# Designing a minibinder against YtrA

An arginine, long and positively charged, sits in a helix of the HTH-type transcriptional repressor YtrA from Planctomycetaceae, our target. Nearby lie methionines, lysines and a few polar side chains. A 92-residue minibinder meets this surface with its second and third helices and the loop between them. All structures and binding outcomes here come from computation, not from experiment.

Target sequence: MQRDSLQFQVSPTSGIPIYRQIMDQVRALIAGGKAQPGDVLPSVRQMAADLGVNMMTVSKAYAKLEAEQVVERARGKGMVIAAALPSGSIGQRQDEIRPHLEPGVVRGRQLGLSDGQILDVVKELLRDTNHE

Starting binder: SVPAFRARLSGELAALIEEAAALVAQLAGLRGTEEGRRAYREISDTLAALRFFRERTFEREPYDQAQLAYVEGEFDQVQRELDAATAFIRSQ

Co-folded model of the target and the binder:
């Protein structure tokens, strides 16, 4: 390997779905600087073989990472770490999501929802996007 | 034969994708409840995983008989998930 390959491991007994463990490890490698934009992920088959897990589980993790723009397709290379990675302070990252949340808050108020009722929807969305 | 087994599984994968897509369309109308939203997301995730698998793995790599048998087992599991979603829809 021209550098150490990206290393992954899963715990079937952790209580966290395996596809989420894969996704979290990709994010941790990025945050720790061990995975950088353009770095190539193992193929679905290779990852499944390395971890001893179903290829559908790996496909789910990769598809979700792609939908979240954490990874992207690179012609001739397969799946790679996306060029436009999230960065910045917590406040800067909060500011990035503000224009995505604001229309929902405005619409919720137009429909007569209380602050608590709007917050309940957000809590439900957070729970659902973290589904196990 | 291996080529025939692969061809049959390719057909099964296409059928699973078509069925999952149809279920997503039906579940879209059931998102008024938490249960319906959960089912919608689960089958949408499965559809995305199947399409990803077809495009990035199954269509791009050779498979021997043992590997095809393993894939068939995974497709059986997906079919059971789709059957459960069908049952949920019928109960609505």
């Amino acid at each position: 390997m021209q550098r150490d390959s990206l290393q992954f491991q899963v715990s079937p007994t952790s209580g966290i779905p395996i596809y989420r463990q894969i996704m979290d490890q990709v994010r941790a490698l990025i945050a720790g600087g061990k995975a950088q934009p353009g770095d190539v992920l193992p193929s679905v088959r290779q990852m499944a073989a390395d971890l001893g897990v179903n290829m559908m589980t790996v496909s789910k993790a990769y598809a979700k990472l792609e939908a979240e723009q954490v990874v992207e397709r690179a012609r001739g290379k397969g799946m790679v770490i996306a060029a436009a990675l999230p960065s910045g302070s917590i406040g800067q990252r909060q500011d990035e999501i503000r224009p995505h949340l604001e229309p929902g808050v405005v619409r919720g108020r137009q429909l007569g929802l209380s602050d608590g009722q709007i917050l309940d929807v957000v809590k439900e969305l957070l729970r659902d996007t973290n589904h196990e | 034969s291996v080529p025939a087994f692969r061809a049959r599984l390719s057909g099964e994968l296409a059928a699973l994708i078509e069925e999952a897509a149809a279920l997503v369309a039906q579940l879209a109308g059931l998102r008024g409840t938490e249960e319906g939203r959960r089912a919608y997301r689960e089958i949408s995730d499965t559809l995305a995983a199947l399409r990803f698998f077809r495009e990035r793995t199954f269509e791009r790599e050779p498979y021997d008989q043992a590997q095809l048998a393993y894939v068939e087992g995974e497709f059986d599991q997906v079919q059971r998930e789709l059957d459960a979603a069908t049952a949920f829809i019928r109960s609505q």

Every change is made in the binder. Each variant is built from, and compared with, the template, meaning the best design so far.

## Helix 2 and its neighbors

Q: Should I prioritize L to F at position 50, in helix 2, when choosing which binders to make?

A: No, deprioritize it; predicted binding falls sharply. L50 only grazes target M56, while the phenylalanine rests against it. That added contact does not explain the loss, though the ring may be too bulky for the space. The template keeps L50.

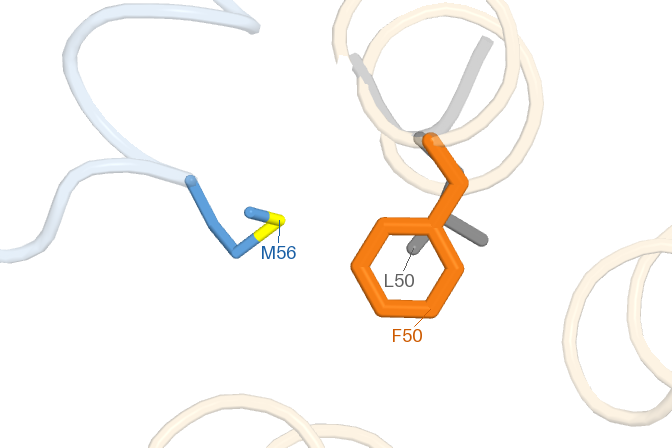
L to F at position 50 beside target M56, with the old side chain gray, the new one orange and target residues blue. The close-ups each come from a single predicted structure, whose polar contacts are dashed; a bond that most other predictions lack is treated as absent in the text.

Q: Should I expect a boost in binding from F to Y at position 52 and F to W at 53, in helix 2, together with E to S at 74, in helix 3?

A: No, expect a steep decline. In the template, F52 nestles among target V44, S59, Y62, A63 and M79, and F53 leans on target M55 and M56. E74 hydrogen-bonds to the backbone of those two methionines. The variant cannot be placed reliably on the target. Enlarged rings may crowd the site, and serine may be too short to reach, but the causes cannot be separated. None of these changes is kept.

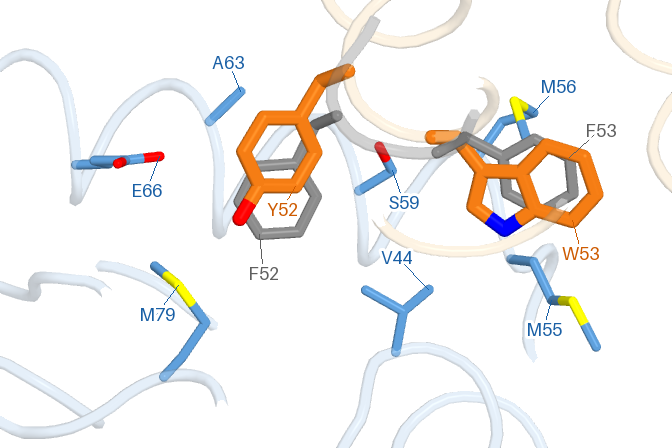
F to Y at position 52 and F to W at 53, with target V44, M55, M56, S59, A63 and M79.

Q: Is the variant with E to V at position 61, in the loop, predicted to bind less well than the template?

A: Yes, far less well. E61 lies along target R45 and forms a salt bridge with it, a pairing of opposite charges. Valine is short and uncharged and hardly reaches the arginine. Binder Q67 gains a hydrogen bond to target R45, which appears to be a poor substitute. E61 stays.

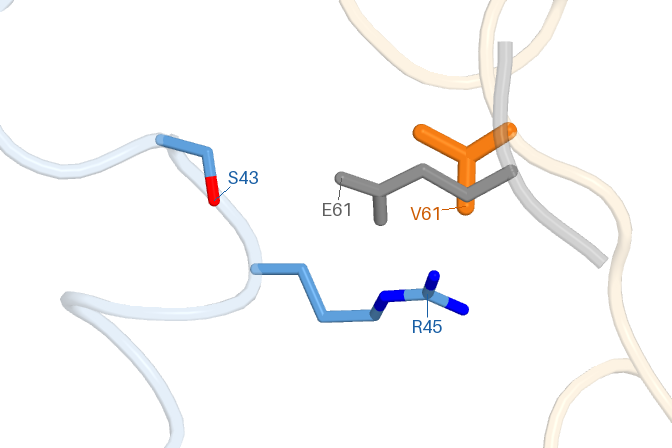
E to V at position 61, with target S43 and R45.

Q: Does E to L at position 55, in helix 2, help, hurt or make no difference?

A: It helps predicted binding. E55 forms a salt bridge with target R73, whereas leucine makes no lasting contact with the target. Meanwhile, the backbone at binder A49 and F53 gains hydrogen bonds to target S59. The helix may settle differently, although the contacts give no firm explanation. L55 enters the template.

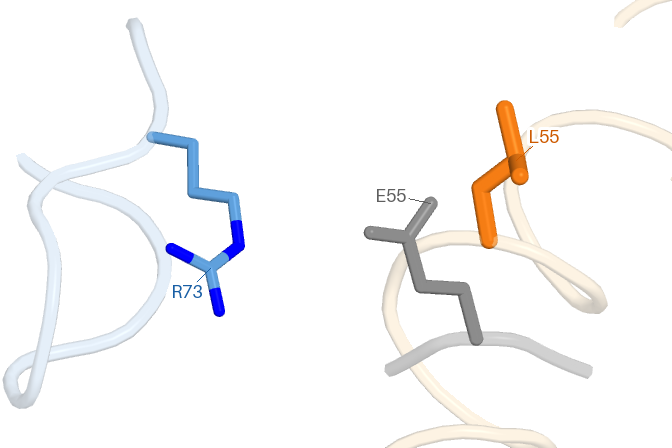
E to L at position 55, with target R73.

Q: Is binding preserved with T to S at position 57, in helix 2?

A: Preserved and improved, according to the prediction. Both side chains touch target V44, so the visible differences lie elsewhere. Binder R56 now meets target M79, binder E61 hydrogen-bonds to target S43, and binder Y63 reaches target M55. The recently gained bonds to target S59 disappear. The benefit may come from this rearrangement of neighbors, and S57 joins the template.

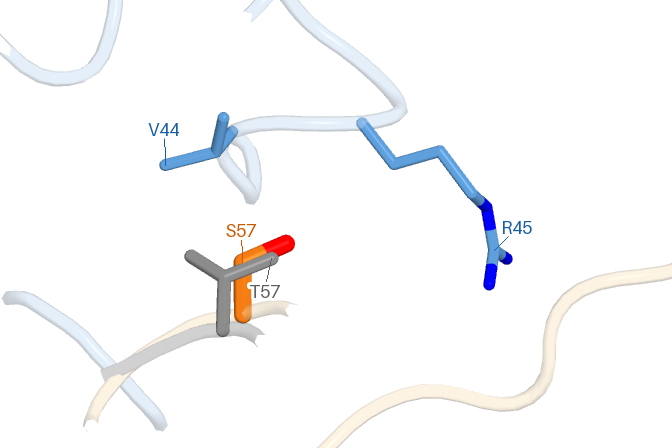
T to S at position 57, with target V44 and R45.

## The loop and helix 1

Q: Is Y to W at position 63, in the loop, positive, negative or null for affinity?

A: Null, most likely, going by the prediction. Either ring lies against target R45 and M55, as suits a flat aromatic face beside long, flexible side chains. Binder F53 gains contact with target V44 and binder Q67 with target R45, while binder R56 loses target M79. The template keeps Y63.

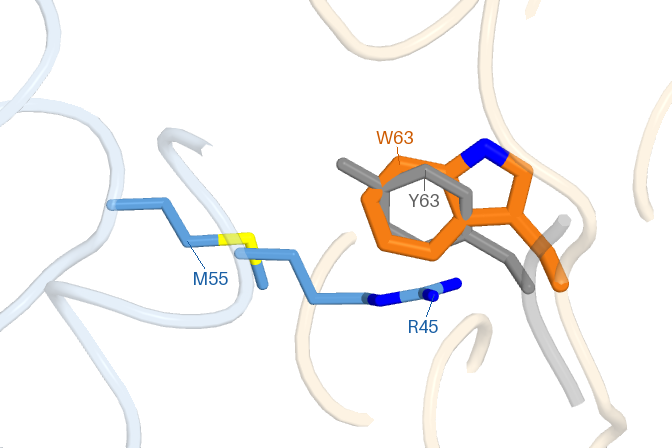
Y to W at position 63, with target R45 and M55.

Q: Does E to R at position 12, in helix 1, deserve priority among the binders to make?

A: There is no particular reason to favor it; predicted binding is about the same. Neither side chain keeps any contact with the target, which probably explains why even a charge reversal matters so little. E12 remains.

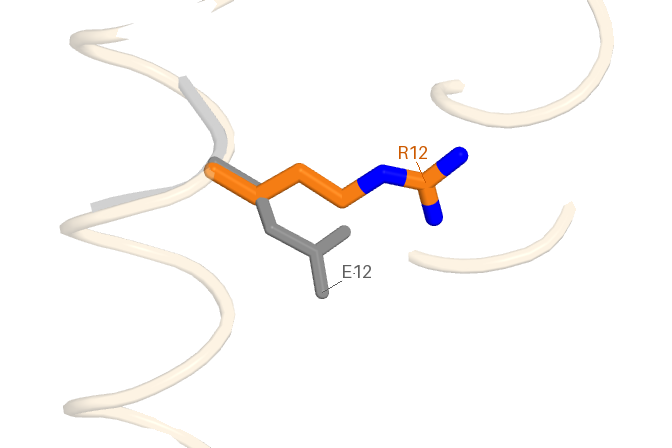
E to R at position 12, with no target residue near enough to draw.

## The polar contacts and the hydrophobic patch

Q: Should I expect better binding from E to W at position 61, in the loop, combined with Y to F at 70 and Q to L at 77, in helix 3?

A: No, a large decline is predicted. In the template, E61 engages target S43 and R45, while Y70 and Q77 both hydrogen-bond to target N54. The replacements remove the acid, the hydroxyl and the amide that make these bonds, and no trustworthy arrangement of the complex emerges. Losing E61 is a plausible cause, given the valine result, but this variant cannot assign blame. The template stands.

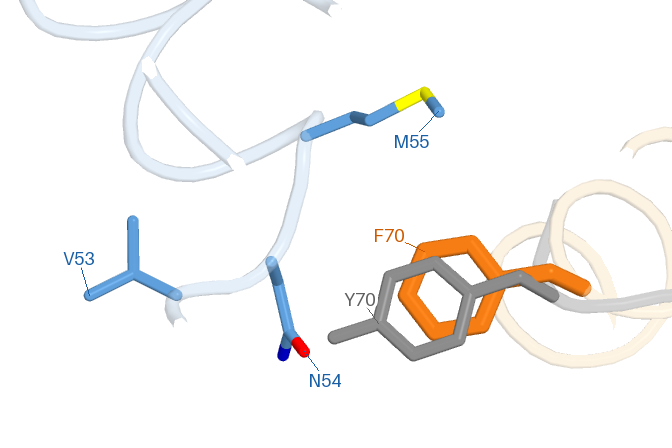
Y to F at position 70, with target V53, N54 and M55.

Q: Does the variant with D to T at position 45, in helix 2, bind less well than the template?

A: Yes, its predicted binding is much weaker. Binder D45 forms salt bridges with target K60 and K64. Threonine touches both lysines but offers them no negative charge. The charge pairing seems to be what counts, even though it puts the aspartate near acidic target E132. D45 is retained.

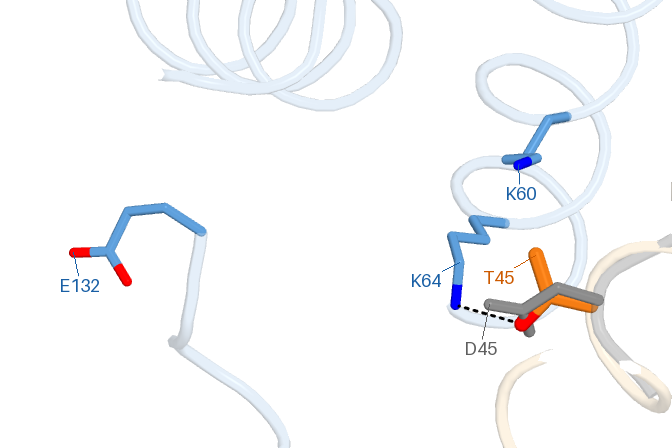
D to T at position 45, with target K60, K64 and E132.

Q: How does F to L at position 52, in helix 2, rate: helpful, harmful or neutral?

A: It hurts predicted binding badly. Leucine still reaches target S59, Y62 and A63, but loses the phenylalanine's contacts with target V44 and M79. Binder R56 also parts from target E66 and M79, and binder S57 from target V44, although the backbone bonds to target S59 return. Being hydrophobic is apparently not enough, as this patch seems to need the reach of a ring. F52 stays.

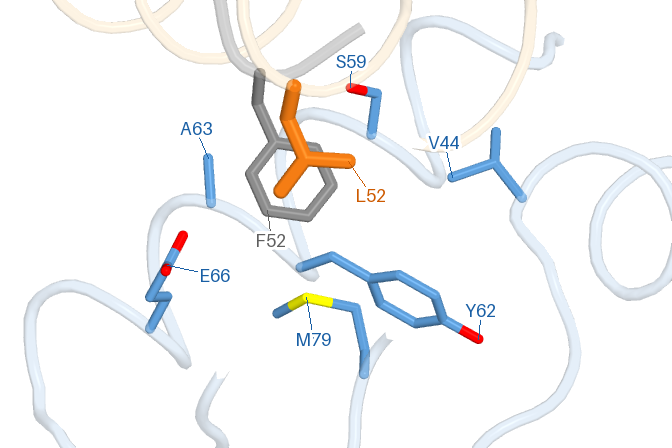
F to L at position 52, with target V44, S59, Y62, A63 and M79.

Q: Does binding hold up with E to R at position 61, in the loop?

A: No, it is predicted to be greatly reduced. The new arginine touches target R45, but a salt bridge has become a meeting of like charges. The hydrogen bond to target S43 goes, and binder Y63 loses touch with target R45. The bonds to target S59 reappear here too, without rescuing the variant. Every replacement of E61 so far removes the negative charge, which suggests that the charge matters. The template keeps E61.

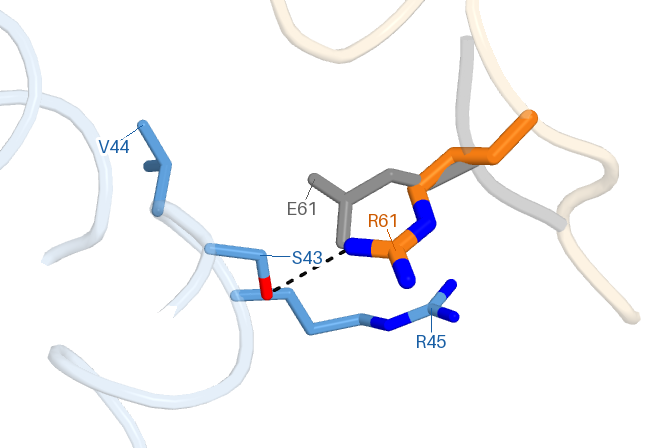
E to R at position 61, with target S43, V44 and R45.

## The target's strands and the surrounding interface

Q: Taken together, are L to E at position 55 and R to M at 56, in helix 2, and Y to W at 63, in the loop, positive, negative or null for affinity?

A: Positive, most likely, as modelled. E55 restores the salt bridge to target R73. The old R56 pairs with target E66 but also brings its positive charge close to target R73. Methionine gives up that pairing, removes the repulsion and lies across target R73, G78 and M79. W63 keeps the tyrosine's partners, and binder E61 and P62 add contacts with target R45.

Tryptophan alone is neutral on this template, and leucine beats glutamate at position 55 in the starting design. The gain may therefore involve M56, perhaps working with E55, but no variant isolates it. All three changes enter the template.

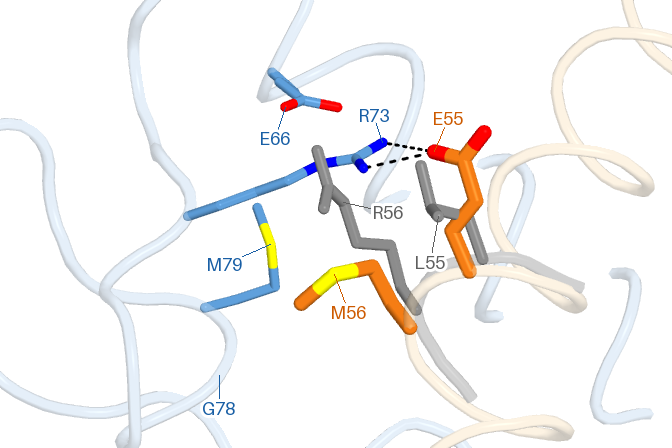
R to M at position 56 and L to E at 55, with target E66, R73, G78 and M79.

Q: Should I put Y to H at position 70, in helix 3, high on the list to make?

A: Nothing argues strongly for it; computed binding is essentially unchanged. Histidine keeps the tyrosine's contact with target M55 but loses its hydrogen bond to target N54. That bond seems dispensable, perhaps because binder Q77 also serves the asparagine. Y70 remains.

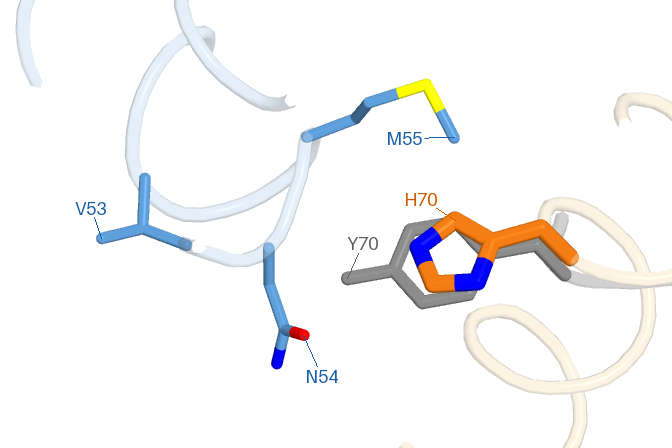
Y to H at position 70, with target V53, N54 and M55.

Q: Is a boost likely from D to K at position 45 and F to R at 52, in helix 2, plus Q to D at 67, in helix 3?

A: No, expect binding to drop heavily. The template pairs D45 with target K60 and K64, sets F52 in the hydrophobic patch and rests Q67 against target R45. The variant has no dependable modelled position on the target. Lysine would face like charges and arginine would bring charge into a largely nonpolar spot, but no single change can be held responsible. All are discarded.

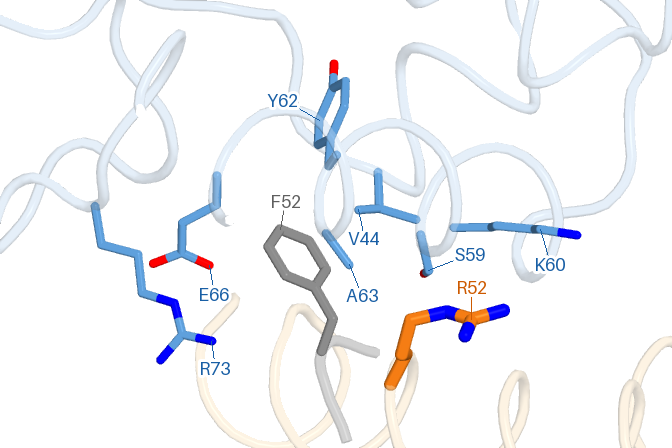
F to R at position 52, with target V44, S59, K60, Y62, A63, E66 and R73.

Q: Does the variant with S to V at position 57, in helix 2, bind less well than the template?

A: No, it is predicted to bind about as well. Valine touches target V44, as serine does. A few contacts shift: binder L50 meets target M56, for example, while binder F52 loses target V44 and binder E61 loses its bond to target S43. Valine is close to threonine in size, so serine's earlier gain is hard to attribute to smallness alone. S57 stays.

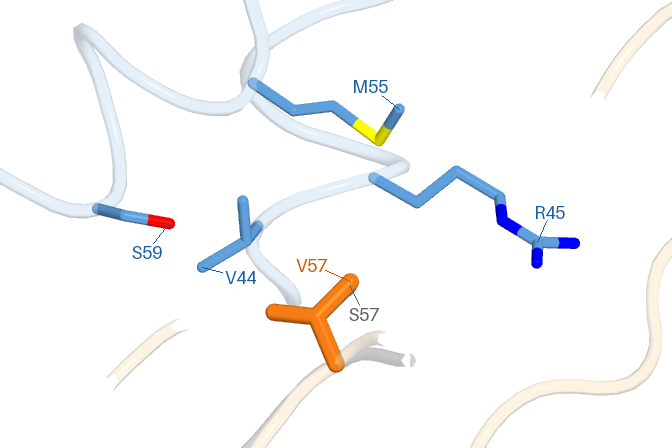
S to V at position 57, with target V44, R45, M55 and S59.

Q: Does W to Y at position 63, in the loop, help, hurt or leave things level?

A: It is neutral in the prediction. Tyrosine covers target R45 and M55 just as tryptophan does. Binder E74 gains contact with target M56, while binder Q67 loses target R45. The two rings again appear interchangeable, and the template keeps W63.

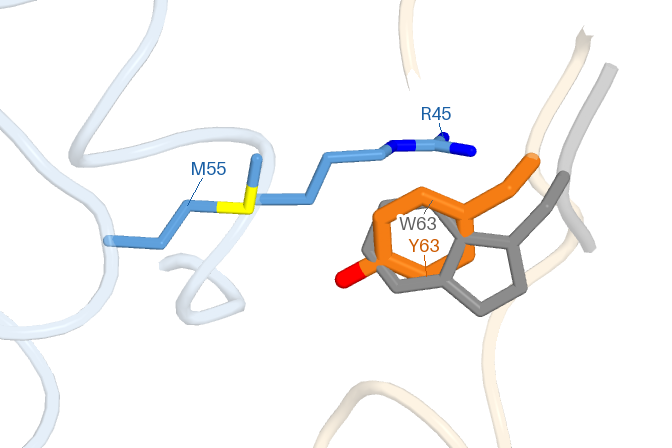
W to Y at position 63, with target R45 and M55.

## The whole interface

The best design is the template produced by the combined changes at positions 55, 56 and 63. It differs from the start by R to M at 56, T to S at 57 and Y to W at 63, with position 55 back at glutamate. Its modelled interface is confident, and its predicted binding is far better than the starting design's.

Final binder: SVPAFRARLSGELAALIEEAAALVAQLAGLRGTEEGRRAYREISDTLAALRFFREMSFEREPWDQAQLAYVEGEFDQVQRELDAATAFIRSQ

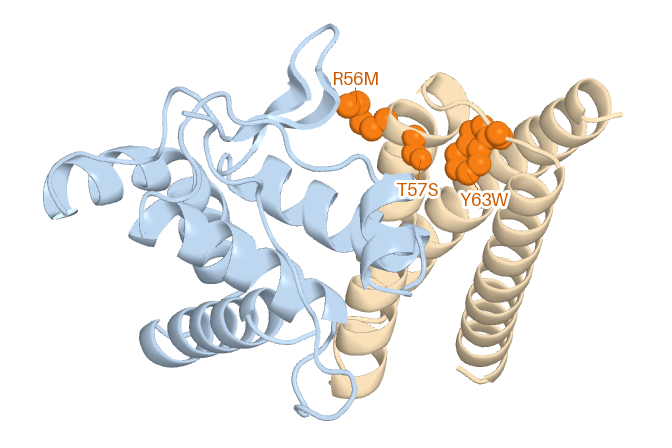
The whole final complex, with the target pale blue, the binder pale orange and the side chains that differ from the start shown as orange spheres.

The predictions favor a hydrophobic center flanked by acids. Binder position 52 wants phenylalanine, spanning target V44, S59, Y62, A63 and M79. Position 61 wants glutamate for target R45, and position 45 wants aspartate for target K60 and K64. Beside target R73, the favored design carries E55 with an uncharged M56, a pair supported only in combination.

Other positions look more forgiving: tyrosine or tryptophan at 63, tyrosine or histidine at 70, and serine or valine at 57. Binder F53, E74 and Q77 cover target N54, M55 and M56, and are sensible to keep, though none is changed alone.

The predictions argue against removing either flanking acid, turning position 61 positive, shrinking F52 to leucine or enlarging L50 to phenylalanine.